# Mutational analysis of a minibinder against a Rieske domain-containing protein

The target is a Rieske domain-containing protein from Pseudomonadota.

Target sequence: MSRVEAQTMAFDPPEASPGPWIDIGAAEDLPPGTMQRYESEGQRILIANIDGTPFAVDDTCTHEDASLYMGALQGDKVKCPLHGSRFCLRDGRALDEPAEIDLVCYPARFQNSRVEIVLTPRLD

Starting minibinder sequence: SREVEEIIEALAEYAEEHGGPQAAQLVPKMQEAYRQGISKRMIGTMFQDQMEQLVEEYGSEELEEVYDRLLALRQ

Backbone model:
């Protein structure tokens, strides 16, 4: 029933990747318990370091167009600054109304002291 | 708007003196919101939870004063 672990491993594949890994910044700029925002050509992605592991999701709250980067990181959850909906960063799940639509997740990793992600969204 | 600038400055000074990546990262977020023209009332709301977390984690009187100033923006 729960897909949290499988979904996380699918977006952070050690063996096969759906696309190229891109370098989005220094790992030292993303210490544990912090977030960064990557933005390219109108696409915004939130990257959080949760206990040494990076997770990447869409930065736009699915209820409103708020930037989740501007909200609070609370453990492995991010809280939208406008209406307080929380999302699990491990699998993108919307946890609180008014948000009902999960965030898109992206593979993320630390490699060679860099943060790398794959920009191909998971469409489920 | 001076209230927001003073809050940002106080938080930046705290982060420089005491460290803490969460405090240091909050400054550029508030600066961005301020530069985008977001009202001081909304800035107070947007950053309330993050400031509360900092106060709880560090227990600093300086942070409590910054937090109180941030809450006052919401009025």
């Amino acid at each position: 029933m729960s897909r949290v672990e499988a979904q996380t491993m699918a977006f952070d594949p050690p063996e096969a990747s759906p696309g190229p890994w891109i370098d989005i910044g220094a790992a030292e700029d993303l210490p544990p318990g912090t977030m960064q925002r990557y933005e390219s050509e109108g696409q915004r992605i939130l990257i959080a370091n949760i206990d040494g592991t990076p997770f990447a999701v869409d930065d736009t709250c699915t209820h409103e167009d708020a930037s989740l980067y501007m909200g609070a990181l609370q453990g492995d959850k991010v809280k939208c600054p406008l209406h307080g909906s929380r999302f699990c960063l491990r699998d993108g799940r919307a946890l609180d109304e008014p948000a009902e639509i999960d965030l898109v997740c992206y593979p993320a990793r630390f490699q060679n002291s860099r943060v790398e992600i794959v920009l191909t969204p998971r469409l489920d | 708007s001076r209230e927001v600038e003073e809050i940002i400055e106080a938080l930046a000074e705290y982060a420089e003196e005491h460290g803490g990546p969460q405090a240091a990262q909050l400054v550029p977020k508030m600066q961005e919101a301020y530069r985008q023209g977001i009202s001081k009332r909304m800035i107070g709301t947007m950053f309330q939870d993050q400031m509360e977390q900092l106060v709880e984690e560090y227990g600093s009187e300086e942070l409590e004063e910054v937090y109180d100033r941030l809450l006052a923006l919401r009025q």

All structures and binding effects described here are computed, and none has been measured.

## Helix 2 and the end of helix 1

The first variant carries K29R in binder helix 2, where the lysine hydrogen-bonds to the backbone of target Y69 and rests against Y69 and M70. In this binder, the mutation is predicted to leave binding about the same. The arginine keeps those contacts and also bonds to the backbone of target M35, without evident benefit. The starting design remains the current lead.

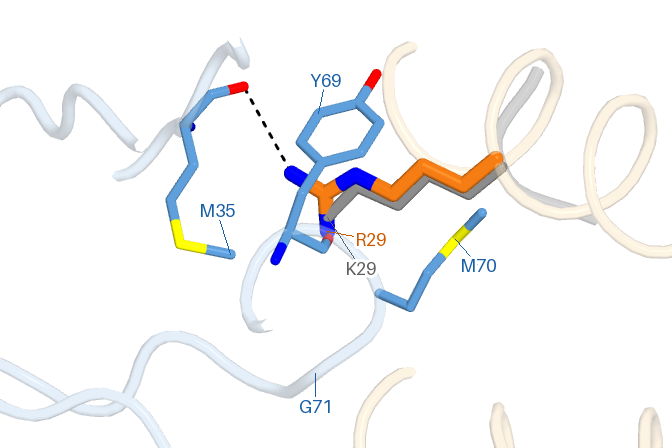
K29R, with the old side chain in gray, the new one in orange and target M35, Y69, M70 and G71 in blue. The close-ups each come from a single predicted structure, whose polar contacts are dashed; the discussion ignores those that don't recur across predictions.

H18N changes a helix 1 residue that has no persistent contact with the target. Predicted binding holds steady, and the mutation is not kept. The asparagine makes no lasting contact either, which probably explains the neutral result.

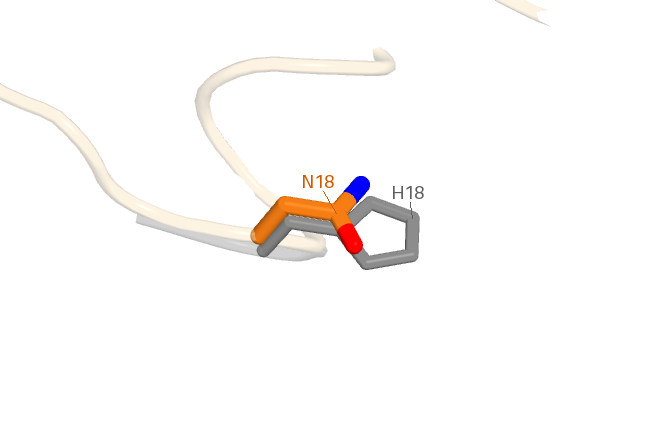
H18N, with no target residue near enough to be drawn.

E32T replaces a helix 2 glutamate that forms a salt bridge with target R37 and lies against M70. With threonine in place, the binder is expected to bind less well, so E32 stays. The variant cannot be placed reliably on the target, plausibly because a short, neutral side chain cannot sustain the charge pair.

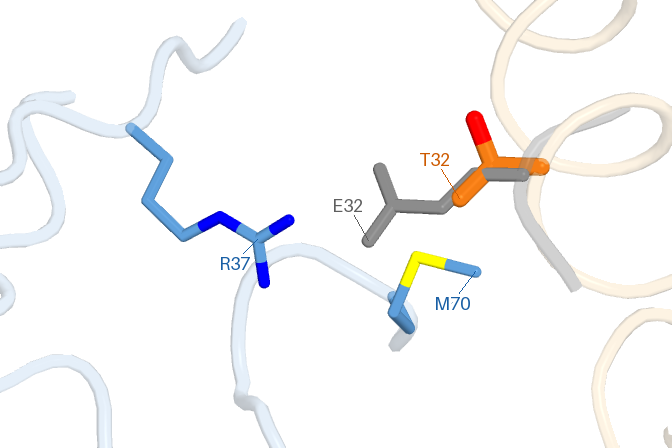
E32T beside target R37 and M70.

## Around the target backbone from Y69 to Q74

Q50N shortens a helix 3 side chain that hydrogen-bonds to the backbone of target M70 and G71 and packs against G71 and A72. In this binder, the mutation boosts predicted binding, and the variant becomes the current lead. The asparagine retains only the G71 bond and the A72 packing. Contacts alone do not explain the gain, although a shorter amide may fit with less strain.

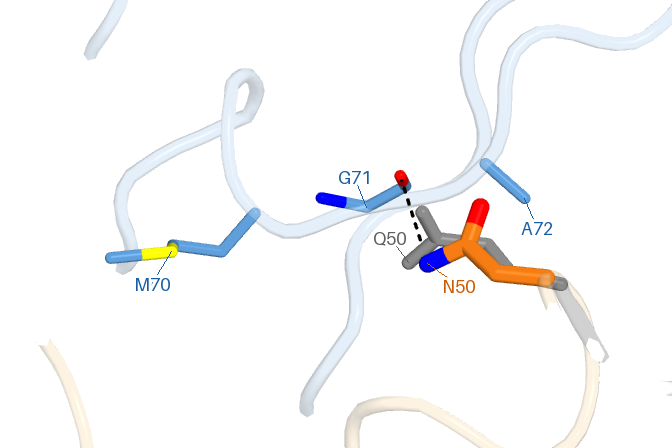
Q50N with target M70, G71 and A72.

K29R is next tested alongside Q50N, where the lysine still bonds to the backbone of target Y69 and touches Y69 and M70. The computed verdict is improved binding, making K29R+Q50N the current lead. The arginine preserves those contacts and now also bonds to the backbone of target G71, while binder Q25 gains a bond to the backbone of target G33. The same mutation is neutral in the starting design, so its benefit appears to depend on N50, which may leave G71 more accessible.

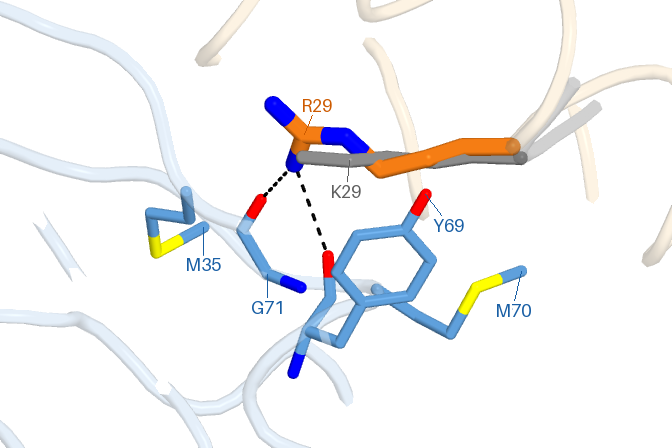
K29R in the Q50N background, with target M35, Y69, M70 and G71.

R29A cuts that arginine, with its backbone bonds to target Y69 and G71, down to a methyl group. With alanine in place, the binder is predicted to bind far worse, and the current lead stands. No dependable binding pose emerges, probably because alanine can neither reach the target backbone nor donate side-chain hydrogen bonds.

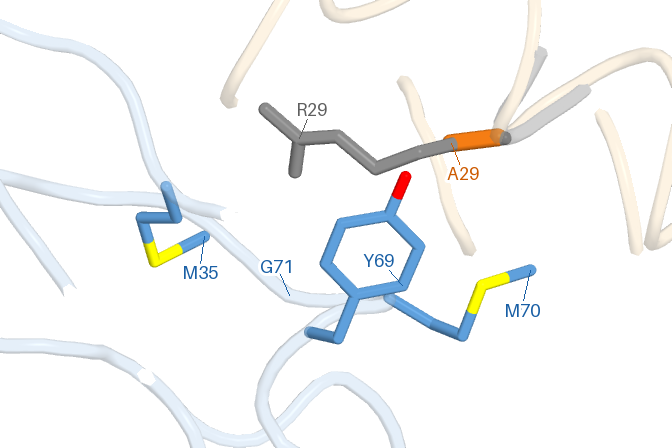
R29A laid onto the earlier design's pose, with target M35, Y69, M70 and G71.

Q53V alters a helix 3 glutamine that hydrogen-bonds to the backbone of target L73 and both bonds to and leans on Q74. In this binder, the mutation reduces predicted binding and is dropped. The valine only grazes L73 and Q74, suggesting that the site needs a longer, polar side chain. Elsewhere, binder Q22 settles against target G33, and binder Q25 shifts a backbone bond from target G33 to target D29.

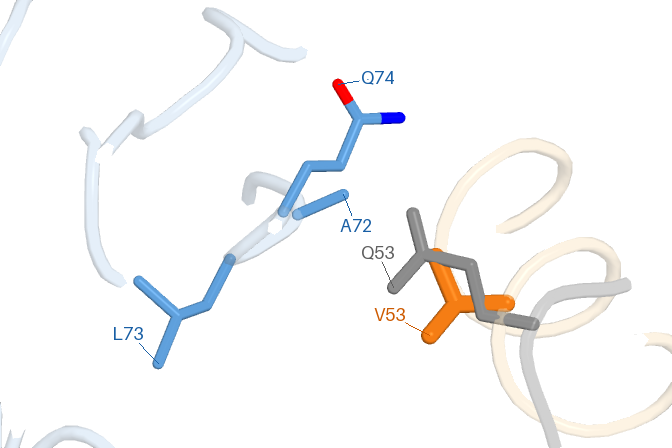
Q53V near target A72, L73 and Q74.

R29L puts a branched hydrocarbon where the arginine bonds to target Y69 and G71 and packs against Y69 and M70. Modelled binding worsens sharply, so R29 is retained. The complex has no well-defined arrangement, and it seems that nonpolar bulk cannot replace the backbone hydrogen bonds.

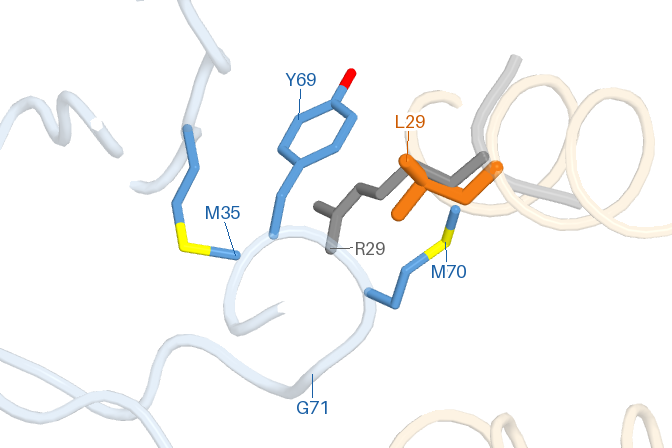
R29L with target M35, Y69, M70 and G71.

E32M exchanges the glutamate paired with target R37 for an uncharged residue of similar length. With methionine in place, the binder is expected to bind far more weakly, and the mutation is discarded. The methionine lies against target Y69 and M70, but the salt bridge disappears, as does the bond from binder Q25 to target G33. Together with E32T, this points to the negative charge as the important feature.

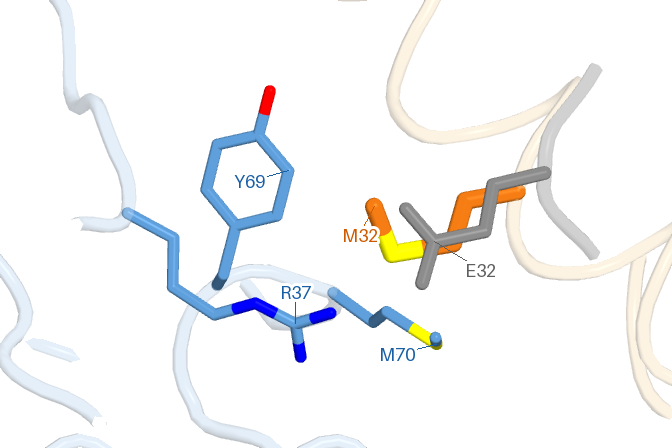
E32M among target R37, Y69 and M70.

N50L replaces the amide that bonds to the backbone of target G71 and touches A72. In this binder, the mutation greatly reduces predicted binding, so N50 stays. No reliable pose is obtained. Leucine resembles asparagine in shape, which suggests that the polar group is what suits this stretch of backbone.

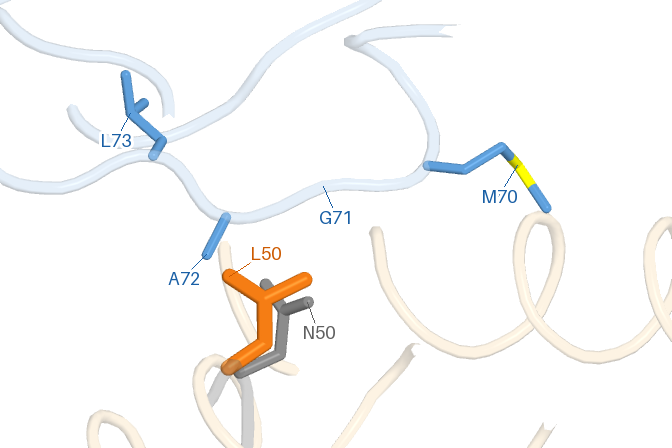
N50L laid onto the earlier design's pose, with target M70, G71, A72 and L73.

## The target strand at T34 and binder helix 4

Q25N shortens a helix 2 residue that bonds to the backbone of target G33 and M35 and rests on T34. The predicted verdict is greatly improved binding, and Q25N+K29R+Q50N becomes the current lead. The asparagine gives up the G33 bond but keeps the T34 and M35 contacts, while binder A33 and F47 now pack against target M70. The shorter side chain may let both helices close around that methionine.

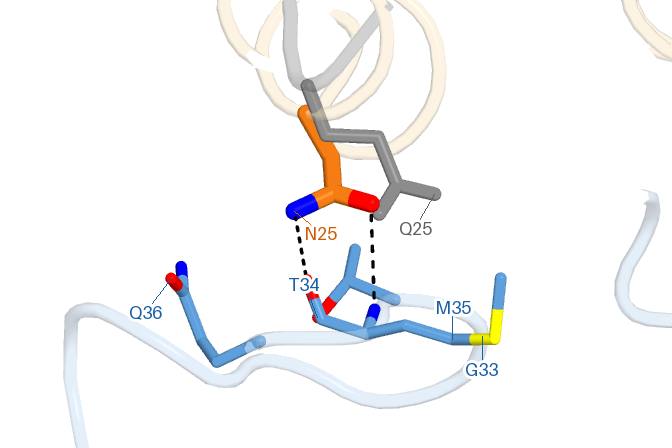
Q25N along target G33, T34, M35 and Q36.

E64R reverses the charge of a helix 4 residue with no stable target contact. With arginine in place, the binder is expected to bind about equally well, and the current lead is unchanged. The arginine does not engage the target either, so charge here probably matters little. The contact between binder A33 and target M70 lapses at no apparent cost.

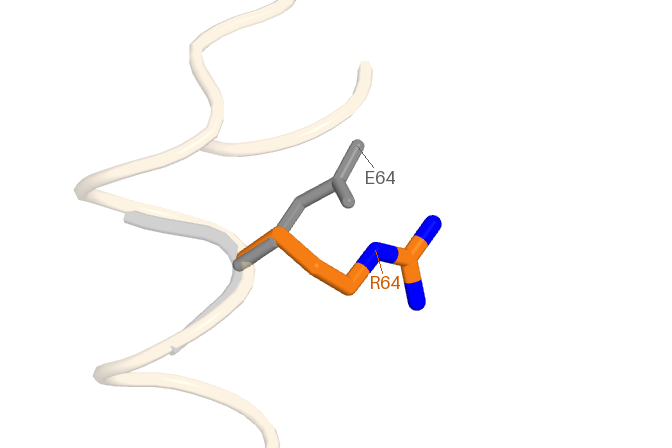
E64R, with no target residue within drawing range.

## Helices 2 and 3 across the interface

R29P removes the arginine that, in the current lead, bonds to the backbone of target Y69 and G71 and lies against Y69. In this binder, the mutation is predicted to weaken binding severely and is not adopted. The variant has no trustworthy docked structure. Proline lacks the hydrogen-bond donors and may also distort helix 2.

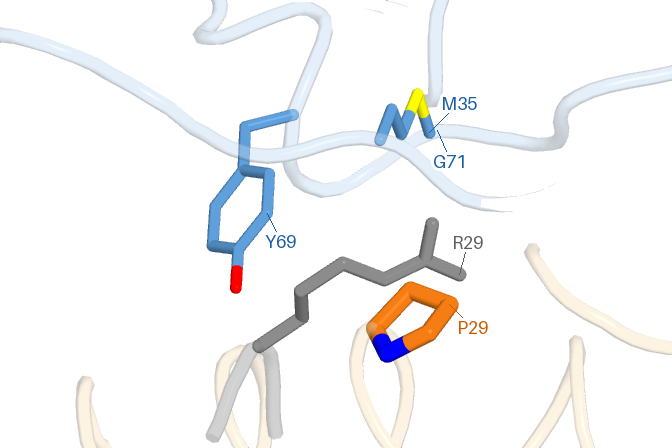
R29P with target M35, Y69 and G71.

M46Y introduces an aromatic ring in helix 3, where the methionine packs against target M70 and P81. The computed verdict is much weaker binding, and M46 is kept. The tyrosine bonds to the backbone of target M70 and touches M70 and G71, but leaves P81. Binder R29, Q36 and M42 gain packing against target M35, M70 and L82, respectively. However, binder F47 loses target M70, and binder N50 and Q53 lose their bonds to target G71 and Q74. The rigid ring probably displaces helix 3.

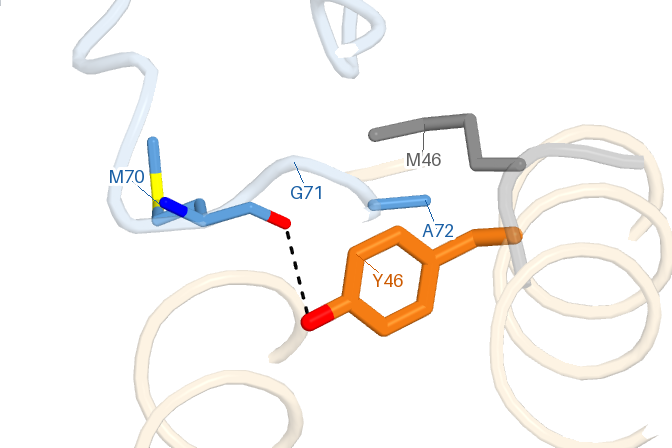
M46Y with the old binder laid onto the new pose, beside target M70, G71 and A72.

Q53H substitutes a ring for the amide that bonds to target Q74 and the L73 backbone. With histidine in place, the binder is expected to bind less well, so Q53 remains. The histidine holds no consistent contact, binder A33 loses target M70, and binder Q22 gains packing against target G33. As with valine, the likely deficit is the reach and bonding geometry of glutamine.

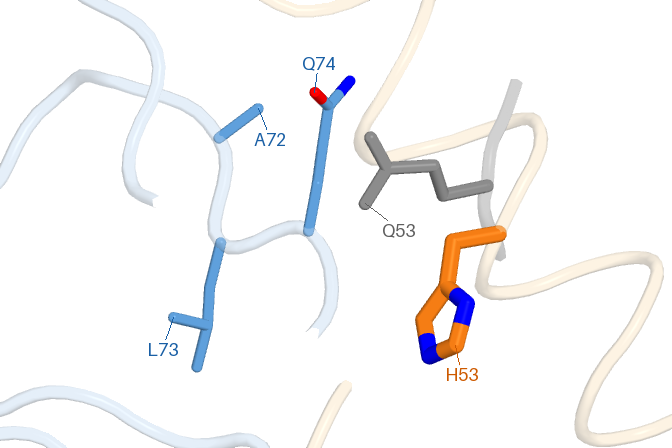
Q53H near target A72, L73 and Q74.

R29M places a long, uncharged side chain where the arginine bonds to the backbone of target Y69 and G71. In this binder, the mutation strongly reduces predicted binding and is set aside. The methionine touches target M35 and Y69 without hydrogen bonding, and binder A33 loses contact with target M70. Length and flexibility appear insufficient without the charged, hydrogen-bonding tip.

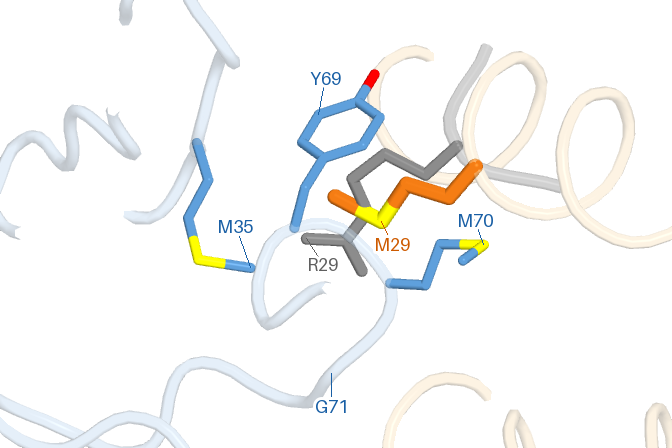
R29M with target M35, Y69, M70 and G71.

Q22P changes a residue near the start of helix 2 that only brushes target P32, G33 and T34. Predicted binding worsens, and the current lead stands. The proline makes similarly faint contact with G33 and T34, so the contacts do not account for the loss. A change in local backbone geometry is one possibility.

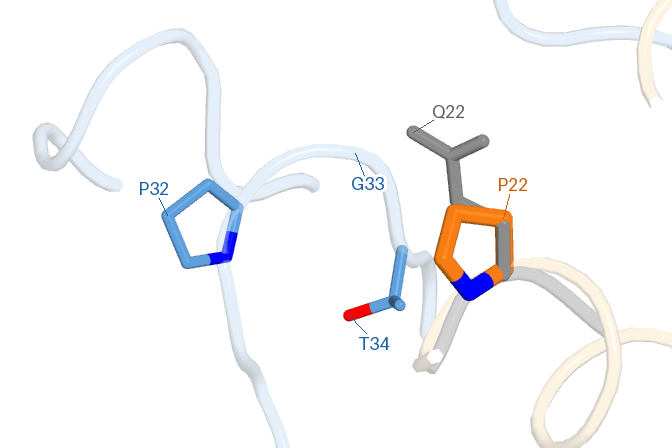
Q22P beside target P32, G33 and T34.

D49Y replaces the helix 3 aspartate that forms a salt bridge with target K79. With tyrosine in place, the binder is expected to bind far worse, and D49 is retained. The variant's position on the target is uncertain. Loss of the charge pair and the added bulk may both contribute.

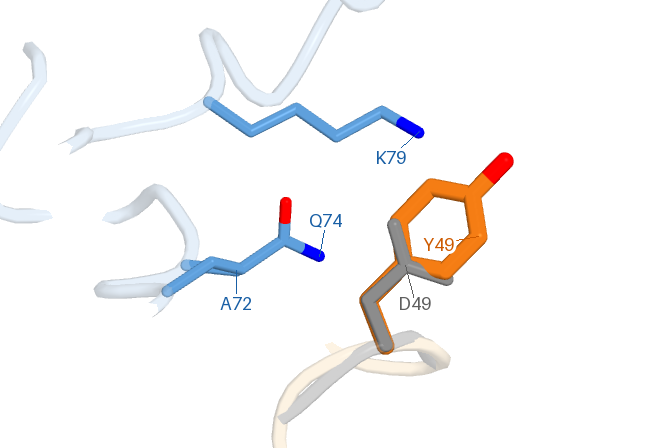
D49Y with target A72, Q74 and K79.

M46R brings a positive charge to the position that sits against target M70 and P81. In this binder, the mutation sharply lowers predicted binding and is not carried forward. No convincing pose is found. Taken with M46Y, the result suggests that this patch prefers a flexible, nonpolar side chain of moderate size.

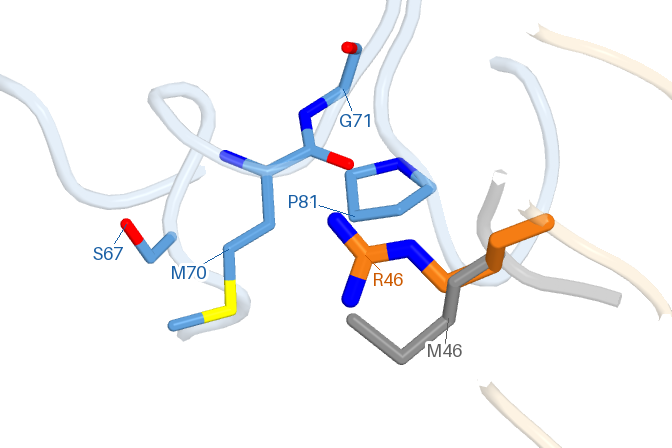
M46R laid onto the earlier design's pose, with target S67, M70, G71 and P81.

## The complete interface

The best design overall is Q25N+K29R+Q50N. It is predicted to bind far better than the starting design, and its interface is modelled with confidence.

Final sequence: SREVEEIIEALAEYAEEHGGPQAANLVPRMQEAYRQGISKRMIGTMFQDNMEQLVEEYGSEELEEVYDRLLALRQ

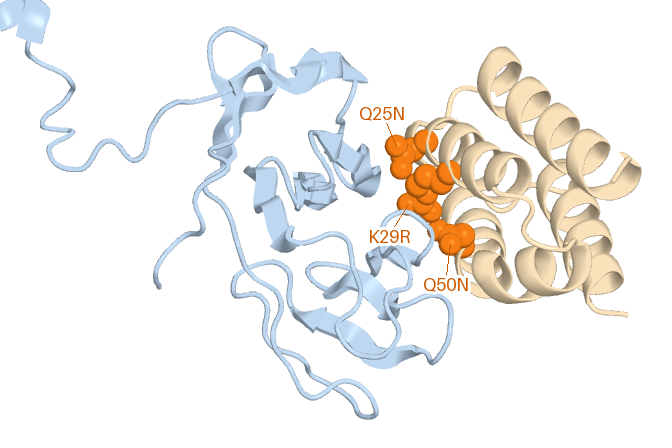
The final complex, with the target in pale blue, the binder in pale orange and the side chains changed by Q25N+K29R+Q50N as orange spheres.

The predictions favor a binder whose helices 2 and 3 offer hydrogen bonds to the target backbone from side chains of suitable length. Asparagine is preferred to glutamine at binder positions 25 and 50, facing target M35 and G71, even though it makes fewer direct contacts. Position 53 favors glutamine over valine or histidine for reaching target L73 and Q74. Position 29 favors arginine, bonded to target Y69 and G71, although its advantage over lysine appears only alongside N50.

The models also favor acidic residues at binder positions 32 and 49, paired with target R37 and K79. Nonpolar packing centres on target M70, which meets binder A33, M46 and F47, while binder M46 also covers target P81 and binder P21 rests on target P31. The mutations tried at binder positions 18 and 64 make little predicted difference. The changes to avoid, by these predictions, are nonpolar replacements for the hydrogen-bonding residues, removal of either acid, tyrosine or arginine at position 46, and proline at position 22 or 29.